Nanobody variants against a Lysobacter DUF721 domain-containing protein

The nanobody covers a surface of this Lysobacter DUF721 domain-containing protein where a loop runs into a helix beside several strands, mixing nonpolar and charged side chains.

Target sequence: MEEHVEWFHFTLCRDQSVGPIELRRIWMEASGTTNISVGRDHRAMLGKRAVVYSLRASPRLANLHAIEARLRFLLAQARLNSVLTVVTH

Starting nanobody: EVQLVESGGGVVQPGGSLRLSCAASGFTISDYDLYWYRQAAGIERELIASINTRGSTDYVDSVKGRFTISRDNSENTMYLQMNSLRAEDTGLYYCAAEDVNEPSSNFWDNPDYWGQGTLVTVSS

Here is the predicted structure of the unmutated complex.
């Protein structure tokens, strides 16, 4: 099996969170594949630690513009106020 | 001292029901996302149900429609109602809590607080 790489990560406003079950569902629906993984960690951003949600899949994931659009829609539909970053490879 | 204590586990026949409880002390659950995990012998611990601070619930497909997670902030307790139990539901069940304002790092293997687990055995 291919190792997964991070394609997107995002932060939420301080009062929001998302759990792994919902996040995995959102990512599966956005990416169109079950060959995915999700994560959460702390990263140093602008001199502060932030909670960052990581969206990972095969390095051969295709149609990234469509996936990003679906992802933004699904996050908004879930009422998650996100700042999404596209990870370039 | 912060604690999560599970109770309600036991031996039950297939098709039976159990209600698990997770009582919190040393903190109030109102600002926490809450989770149930289970671990069967020889298998990694898996997340099976979650409930957020707004009361929104989510389940993995294998328990959806059979298990119900709930929280009672006034009793500082979370519950898992388990119906239509199957042999594959046998395992050690853990509750866990994650502060929505200061979440833990390193993926979902390390929430802020864990219980010690309660054993559920579904005998065929």
């Amino acid at each position: 099996m291919e190792e997964h790489v991070e394609w997107f990560h995002f932060t939420l406003c301080r009062d929001q969170s998302v759990g792994p079950i919902e996040l995995r569902r959102i990512w599966m629906e956005a990416s169109g594949t079950t060959n995915i993984s999700v994560g959460r960690d702390h990263r140093a951003m602008l001199g502060k630690r932030a909670v960052v949600y990581s969206l990972r899949a095969s390095p051969r994931l295709a149609n990234l513009h469509a996936i990003e659009a679906r992802l933004r829609f699904l996050l908004a539909q879930a009422r998650l106020n996100s700042v999404l970053t596209v990870v370039t490879h | 001292e912060v604690q999560l204590v599970e109770s309600g586990g036991g031996v039950v026949q297939p098709g039976g029901s159990l209600r698990l409880s997770c009582a919190a002390s040393g903190f109030t659950i109102s600002d926490y996302d809450l989770y149930w995990y289970r671990q069967a012998a020889g298998i990694e611990r898996e997340l099976i149900a979650s409930i957020n601070t707004r009361g929104s619930t989510d389940y993995v497909d294998s328990v959806k429609g059979r298990f119900t997670i709930s929280r009672d902030n006034s009793e500082n307790t979370m519950y898992l109602q388990m119906n239509s139990l199957r042999a594959e539901d046998t395992g050690l069940y853990y509750c866990a809590a994650e502060d929505v304002n200061e979440p833990s790092s390193n993926f979902w293997d390390n929430p802020d607080y864990w219980g010690q687990g309660t054993l559920v055995t579904v005998s065929s």

All structures and changes in binding described here are predictions, with no measurement behind them. Each step mutates the parent, the best design so far. Residues belong to the nanobody unless marked as the target's, and numbering runs sequentially along each chain.

Problem 1. How does D58L in CDR2 fare together with S105I in CDR3?

Solution. The pair scores below the parent. D58 had touched target I21, hydrogen-bonded to the target E22 backbone and formed a salt bridge with target R25, while S105 lay against target H42. Leucine cannot make those polar contacts, but the variant has no reliable pose, so neither mutation can be singled out.

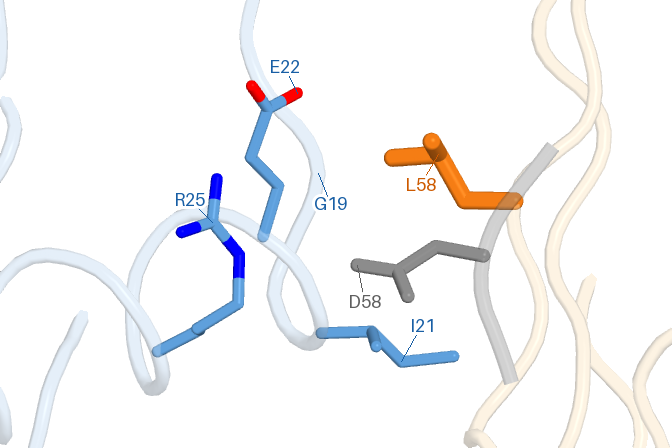
D58L near target G19, I21, E22 and R25, with the old side chain gray, the new one orange and target residues blue. Dashes in these pictures mark polar contacts in a single prediction; a bond that most other predictions lack is treated as absent in the text.

Problem 2. What does the charge reversal E102R in CDR3 do?

Solution. It scores above the parent and is carried forward. E102 had no lasting contact, and R102 only grazes target H42, so the contacts leave the gain unexplained.

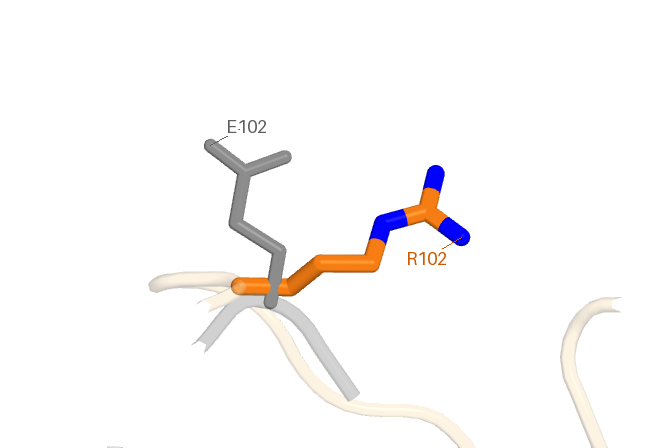
E102R, with the old binder laid onto the new pose.

Problem 3. What comes of adding a hydroxyl in CDR3 with F107Y?

Solution. The variant scores about level with the parent, so F107 stays. Phenylalanine rests against target R56, a contact that tyrosine gives up at no evident cost.

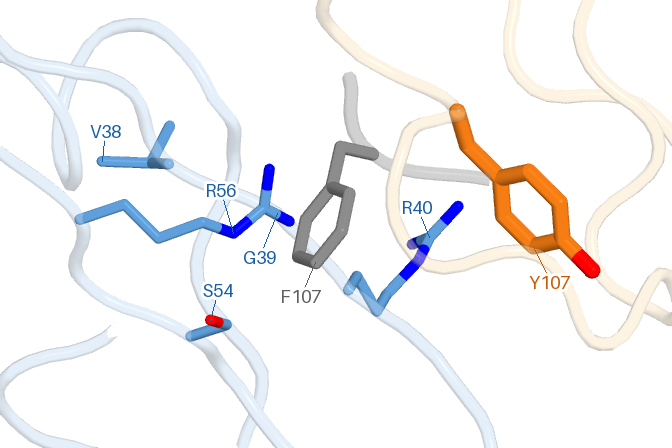
F107Y near target V38, G39, R40, S54 and R56.

Problem 4. How do S105Y and N106G in CDR3 fare?

Solution. Together they score below the parent. S105 had hydrogen-bonded to target D41, and N106 had brushed target R40. Added bulk or a looser backbone may disturb the loop, but the variant cannot be placed with confidence.

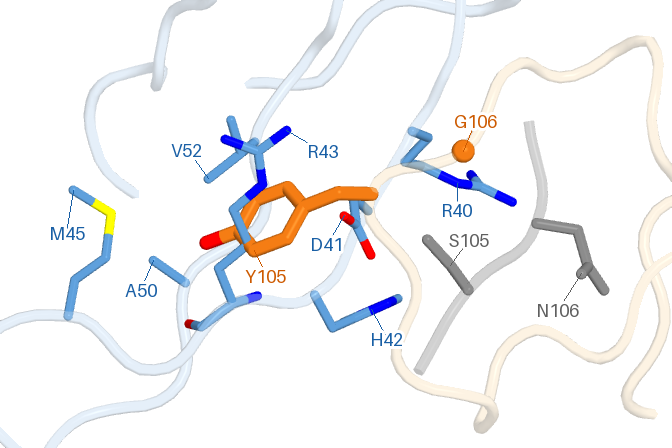
S105Y and N106G laid onto the earlier pose, near target R40, D41, H42 and R43.

Problem 5. What follows when Y35F removes a hydroxyl in CDR1?

Solution. The result is roughly a tie, and Y35 stays. Either ring lies against target P20, suggesting that the hydroxyl matters little. New contacts from D58 to target G19 and the target I21 backbone bring no net gain.

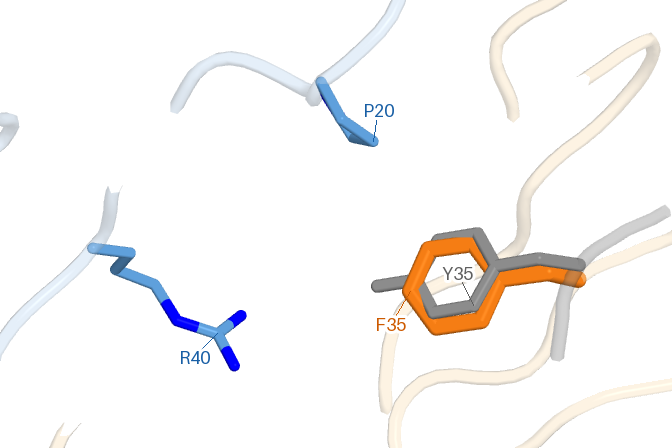
Y35F near target P20 and R40.

Problem 6. Where do P103E and S104H in CDR3 leave the design?

Solution. It scores above the parent, and both mutations are kept. P103 and S104 had only skimmed target H42 and D41, respectively. E103 lightly touches target H42, R43, A44 and R49, while H104 settles against target H42 with a hydrogen bond between their backbones. N101 and N106 gain backbone hydrogen bonds to target R49 and D41, respectively. Losing proline may help the loop follow the target strand, though neither mutation is tested alone.

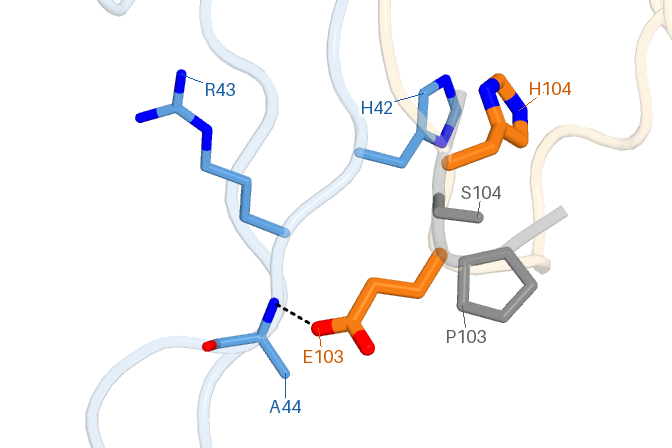
P103E and S104H near target H42, R43 and A44.

Problem 7. What is the effect of N101Y with W108F, both in CDR3?

Solution. This combination scores below the parent. F108 covers the same patch as W108: target G19, P20, L23, V38, G39, R40 and Y53. Y101 loses the backbone hydrogen bond to target R49, and the bonds from H104 to target H42 and N106 to target D41 also vanish. These losses may explain the drop, but either mutation could cause them.

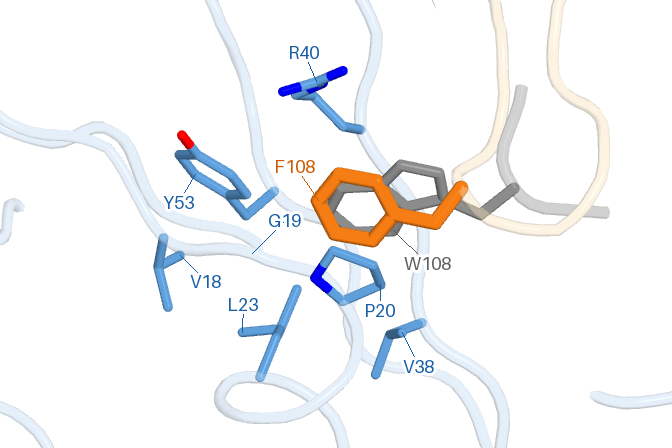
W108F near target G19, P20, L23, V38, R40 and Y53.

Problem 8. How does lengthening a CDR3 amide with N106Q turn out?

Solution. Glutamine scores below asparagine. The backbone pairing with target R40 survives, but the backbone hydrogen bond to target D41 goes, perhaps because the longer side chain repositions the loop.

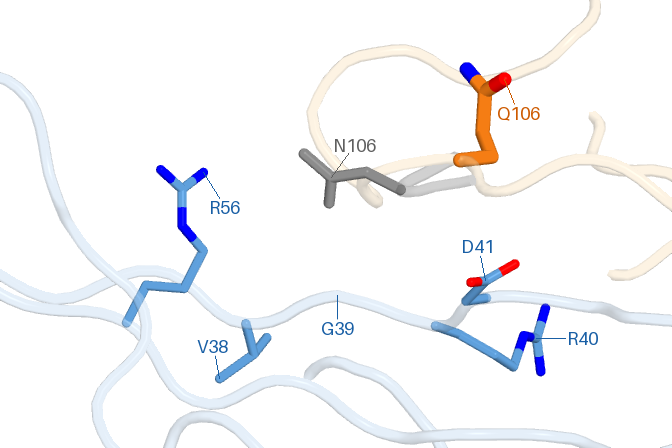
N106Q near target V38, G39, R40, D41 and R56.

Problem 9. What happens with E98R at the base of CDR3?

Solution. The design scores far below the parent. E98 had formed a salt bridge with target R40 and a hydrogen bond with target H42. R98 hardly meets target R40, probably because the positive charges repel. The bonds from D58 and Y59 to target R25 are also lost.

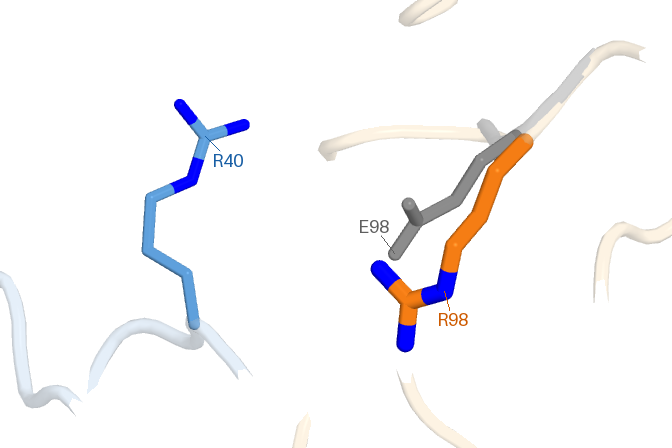
E98R near target R40, with the old binder laid onto the new pose.

Problem 10. How does W108G, which removes a CDR3 side chain, compare?

Solution. It scores far above the parent and replaces it. G108 only brushes target P20 and R24, but the pose shifts and F107 takes over the largely nonpolar patch that W108 covered. S50 gains contact with target P20, D58 with target G19, and N52 hydrogen-bonds to target S17, although the salt bridge from D58 to target R25 is among the losses. Glycine plausibly gives the loop room and flexibility to adopt a better overall fit.

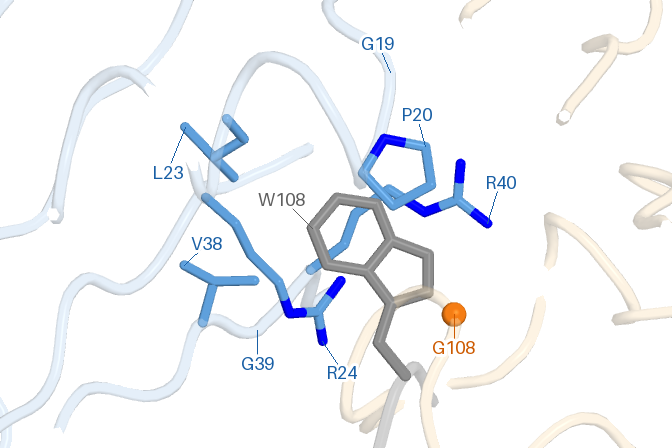
W108G near target G19, P20, L23, R24, V38, G39 and R40.

Problem 11. What does adding a negative charge to CDR3 with N101D do?

Solution. The two designs score about alike, and N101 stays. Both residues make only glancing contact with target H42, so the charge seems to find no partner.

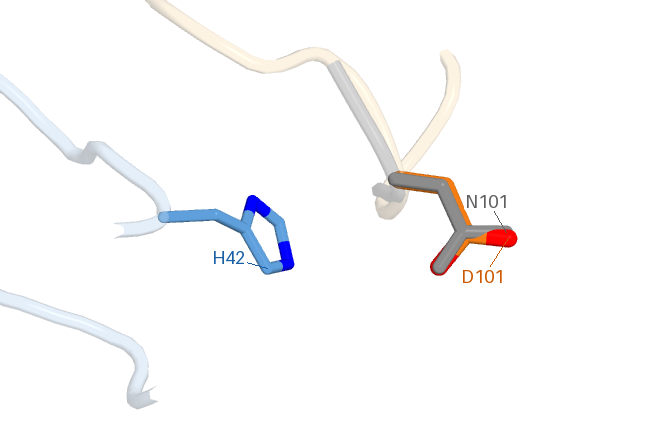
N101D near target H42.

Problem 12. How does the acid-to-amide mutation E103N in CDR3 fare?

Solution. It scores below the parent. In the shifted pose, E103 pairs backbones with target H42 and forms a salt bridge with target R49. N103 touches target D41 and hydrogen-bonds to target H42, but the bridge is gone and neighboring backbone bonds rearrange. The new bonds apparently do not repay the lost ones.

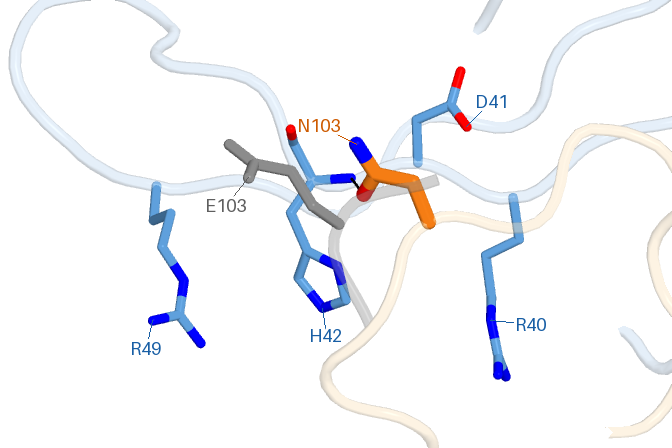
E103N near target R40, D41, H42 and R49.

Problem 13. What results from combining E103P and D109E in CDR3?

Solution. The variant scores below the parent. E109 preserves the salt bridge from D109 to target R24. P103 leans on target D41 but loses the backbone bond to target H42 and the bridge to target R49. Proline, lacking both charge and an amide hydrogen, is the likelier cause, though this step does not isolate it.

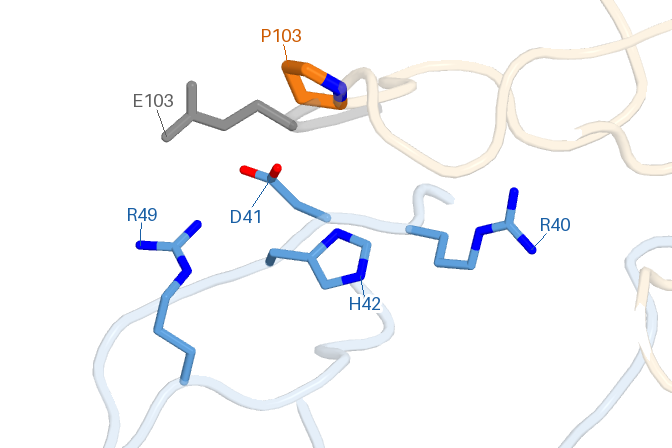
E103P near target R40, D41, H42 and R49.

Problem 14. How does Y35W in CDR1 fare alongside F107E in CDR3?

Solution. The pair scores far below the parent. Either ring at position 35 just reaches target P20. E107 gains a salt bridge with target R40 but loses the contacts of F107 with target V18, G19, L23 and Y53, and E98 loses its own bridge to target R40. A carboxylate probably suits this patch poorly, although Y35W may contribute.

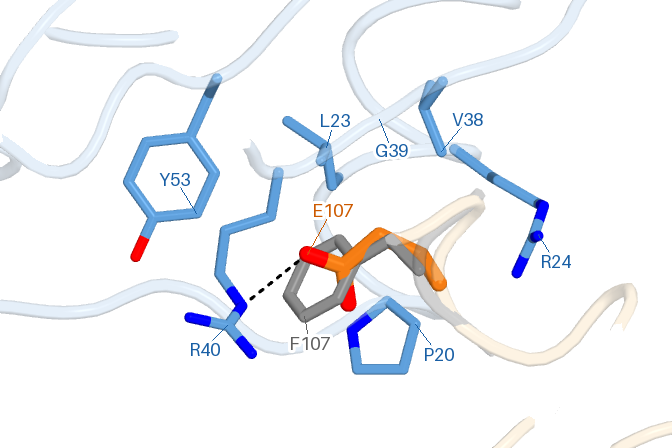
F107E near target P20, L23, R24, V38, G39, R40 and Y53.

Problem 15. What is the outcome of D109W in CDR3?

Solution. Tryptophan scores far below aspartate. The salt bridge with target R24 disappears, the pose shifts, and W109 occupies the patch that F107 held. S50 loses contact with target P20, and D58 with target G19. As at position 108, a second large ring may compete for one site.

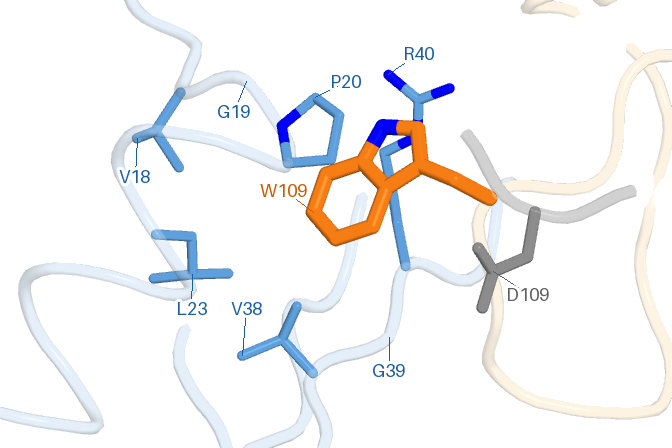
D109W near target G19, P20, L23, V38 and R40, with the old binder laid onto the new pose.

Problem 16. What do R54Y in CDR2 and E98W in CDR3 do together?

Solution. They score far below the parent. R54 had skimmed target R14, D15 and Q16, and E98 had paired with target R40, whereas neither aromatic replacement holds a contact. E103 also loses its bonds to target H42 and R49. Losing the acid at position 98 is a plausible cause, consistent with E98R, but R54Y cannot be excluded.

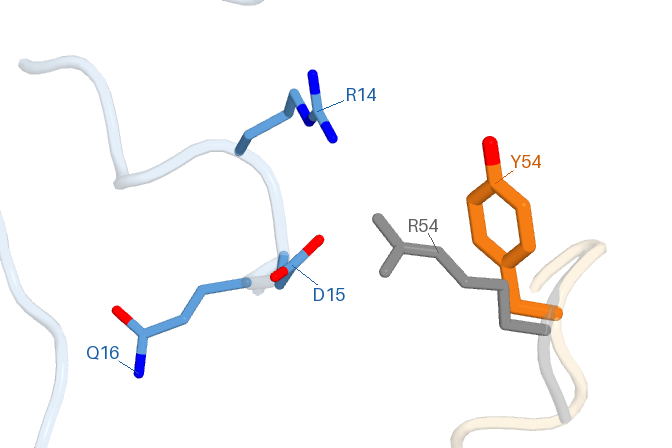
R54Y near target R14, D15 and Q16.

Problem 17. How does D58M in CDR2 compare with the parent?

Solution. It scores far below. Methionine still touches target I21 and E22 but loses aspartate's hydrogen bonds to their backbones, and the bridge from E98 to target R40 also goes. A short carboxylate likely suits the exposed amides at the start of this helix, despite the like charge of target E22.

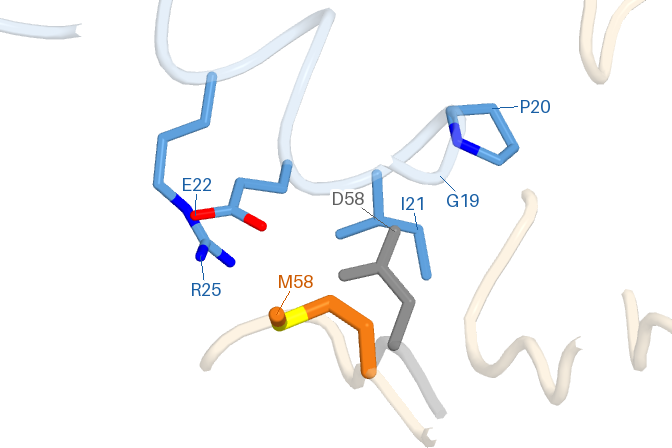
D58M near target G19, P20, I21, E22 and R25.

The best design overall is that of step 10, carrying E102R, P103E, S104H and W108G. It scores far above the start, and its interface is predicted with confidence.

Final nanobody: EVQLVESGGGVVQPGGSLRLSCAASGFTISDYDLYWYRQAAGIERELIASINTRGSTDYVDSVKGRFTISRDNSENTMYLQMNSLRAEDTGLYYCAAEDVNREHSNFGDNPDYWGQGTLVTVSS

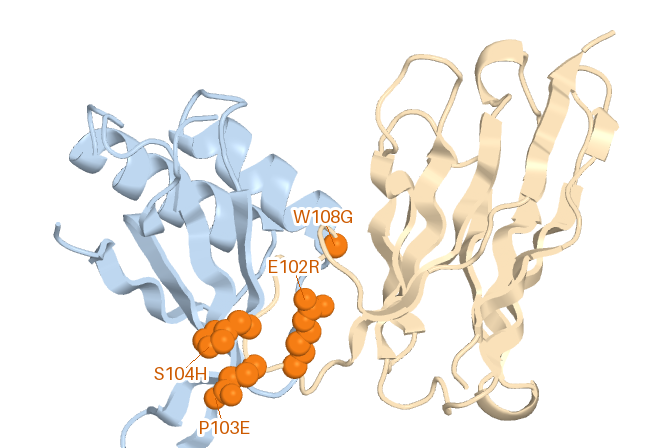
The final complex, with the target pale blue, the binder pale orange and side chains that differ from the start as orange spheres.

Against this target, the predictions favor one aromatic anchor, F107, on the patch around target P20, L23, V38 and Y53, with glycine beside it at position 108. They favor acids facing the surrounding arginines: E98 for target R40, E103 for target R49 and D109 for target R24. They also favor D58 at the start of the target helix, and a CDR3 containing R102, H104, S105 and N106 whose backbone follows target R40 to H42. They disfavor replacing those acids with uncharged or basic residues, placing tryptophan at 108 or 109, lengthening N106 and, less certainly, putting a negative charge at 107.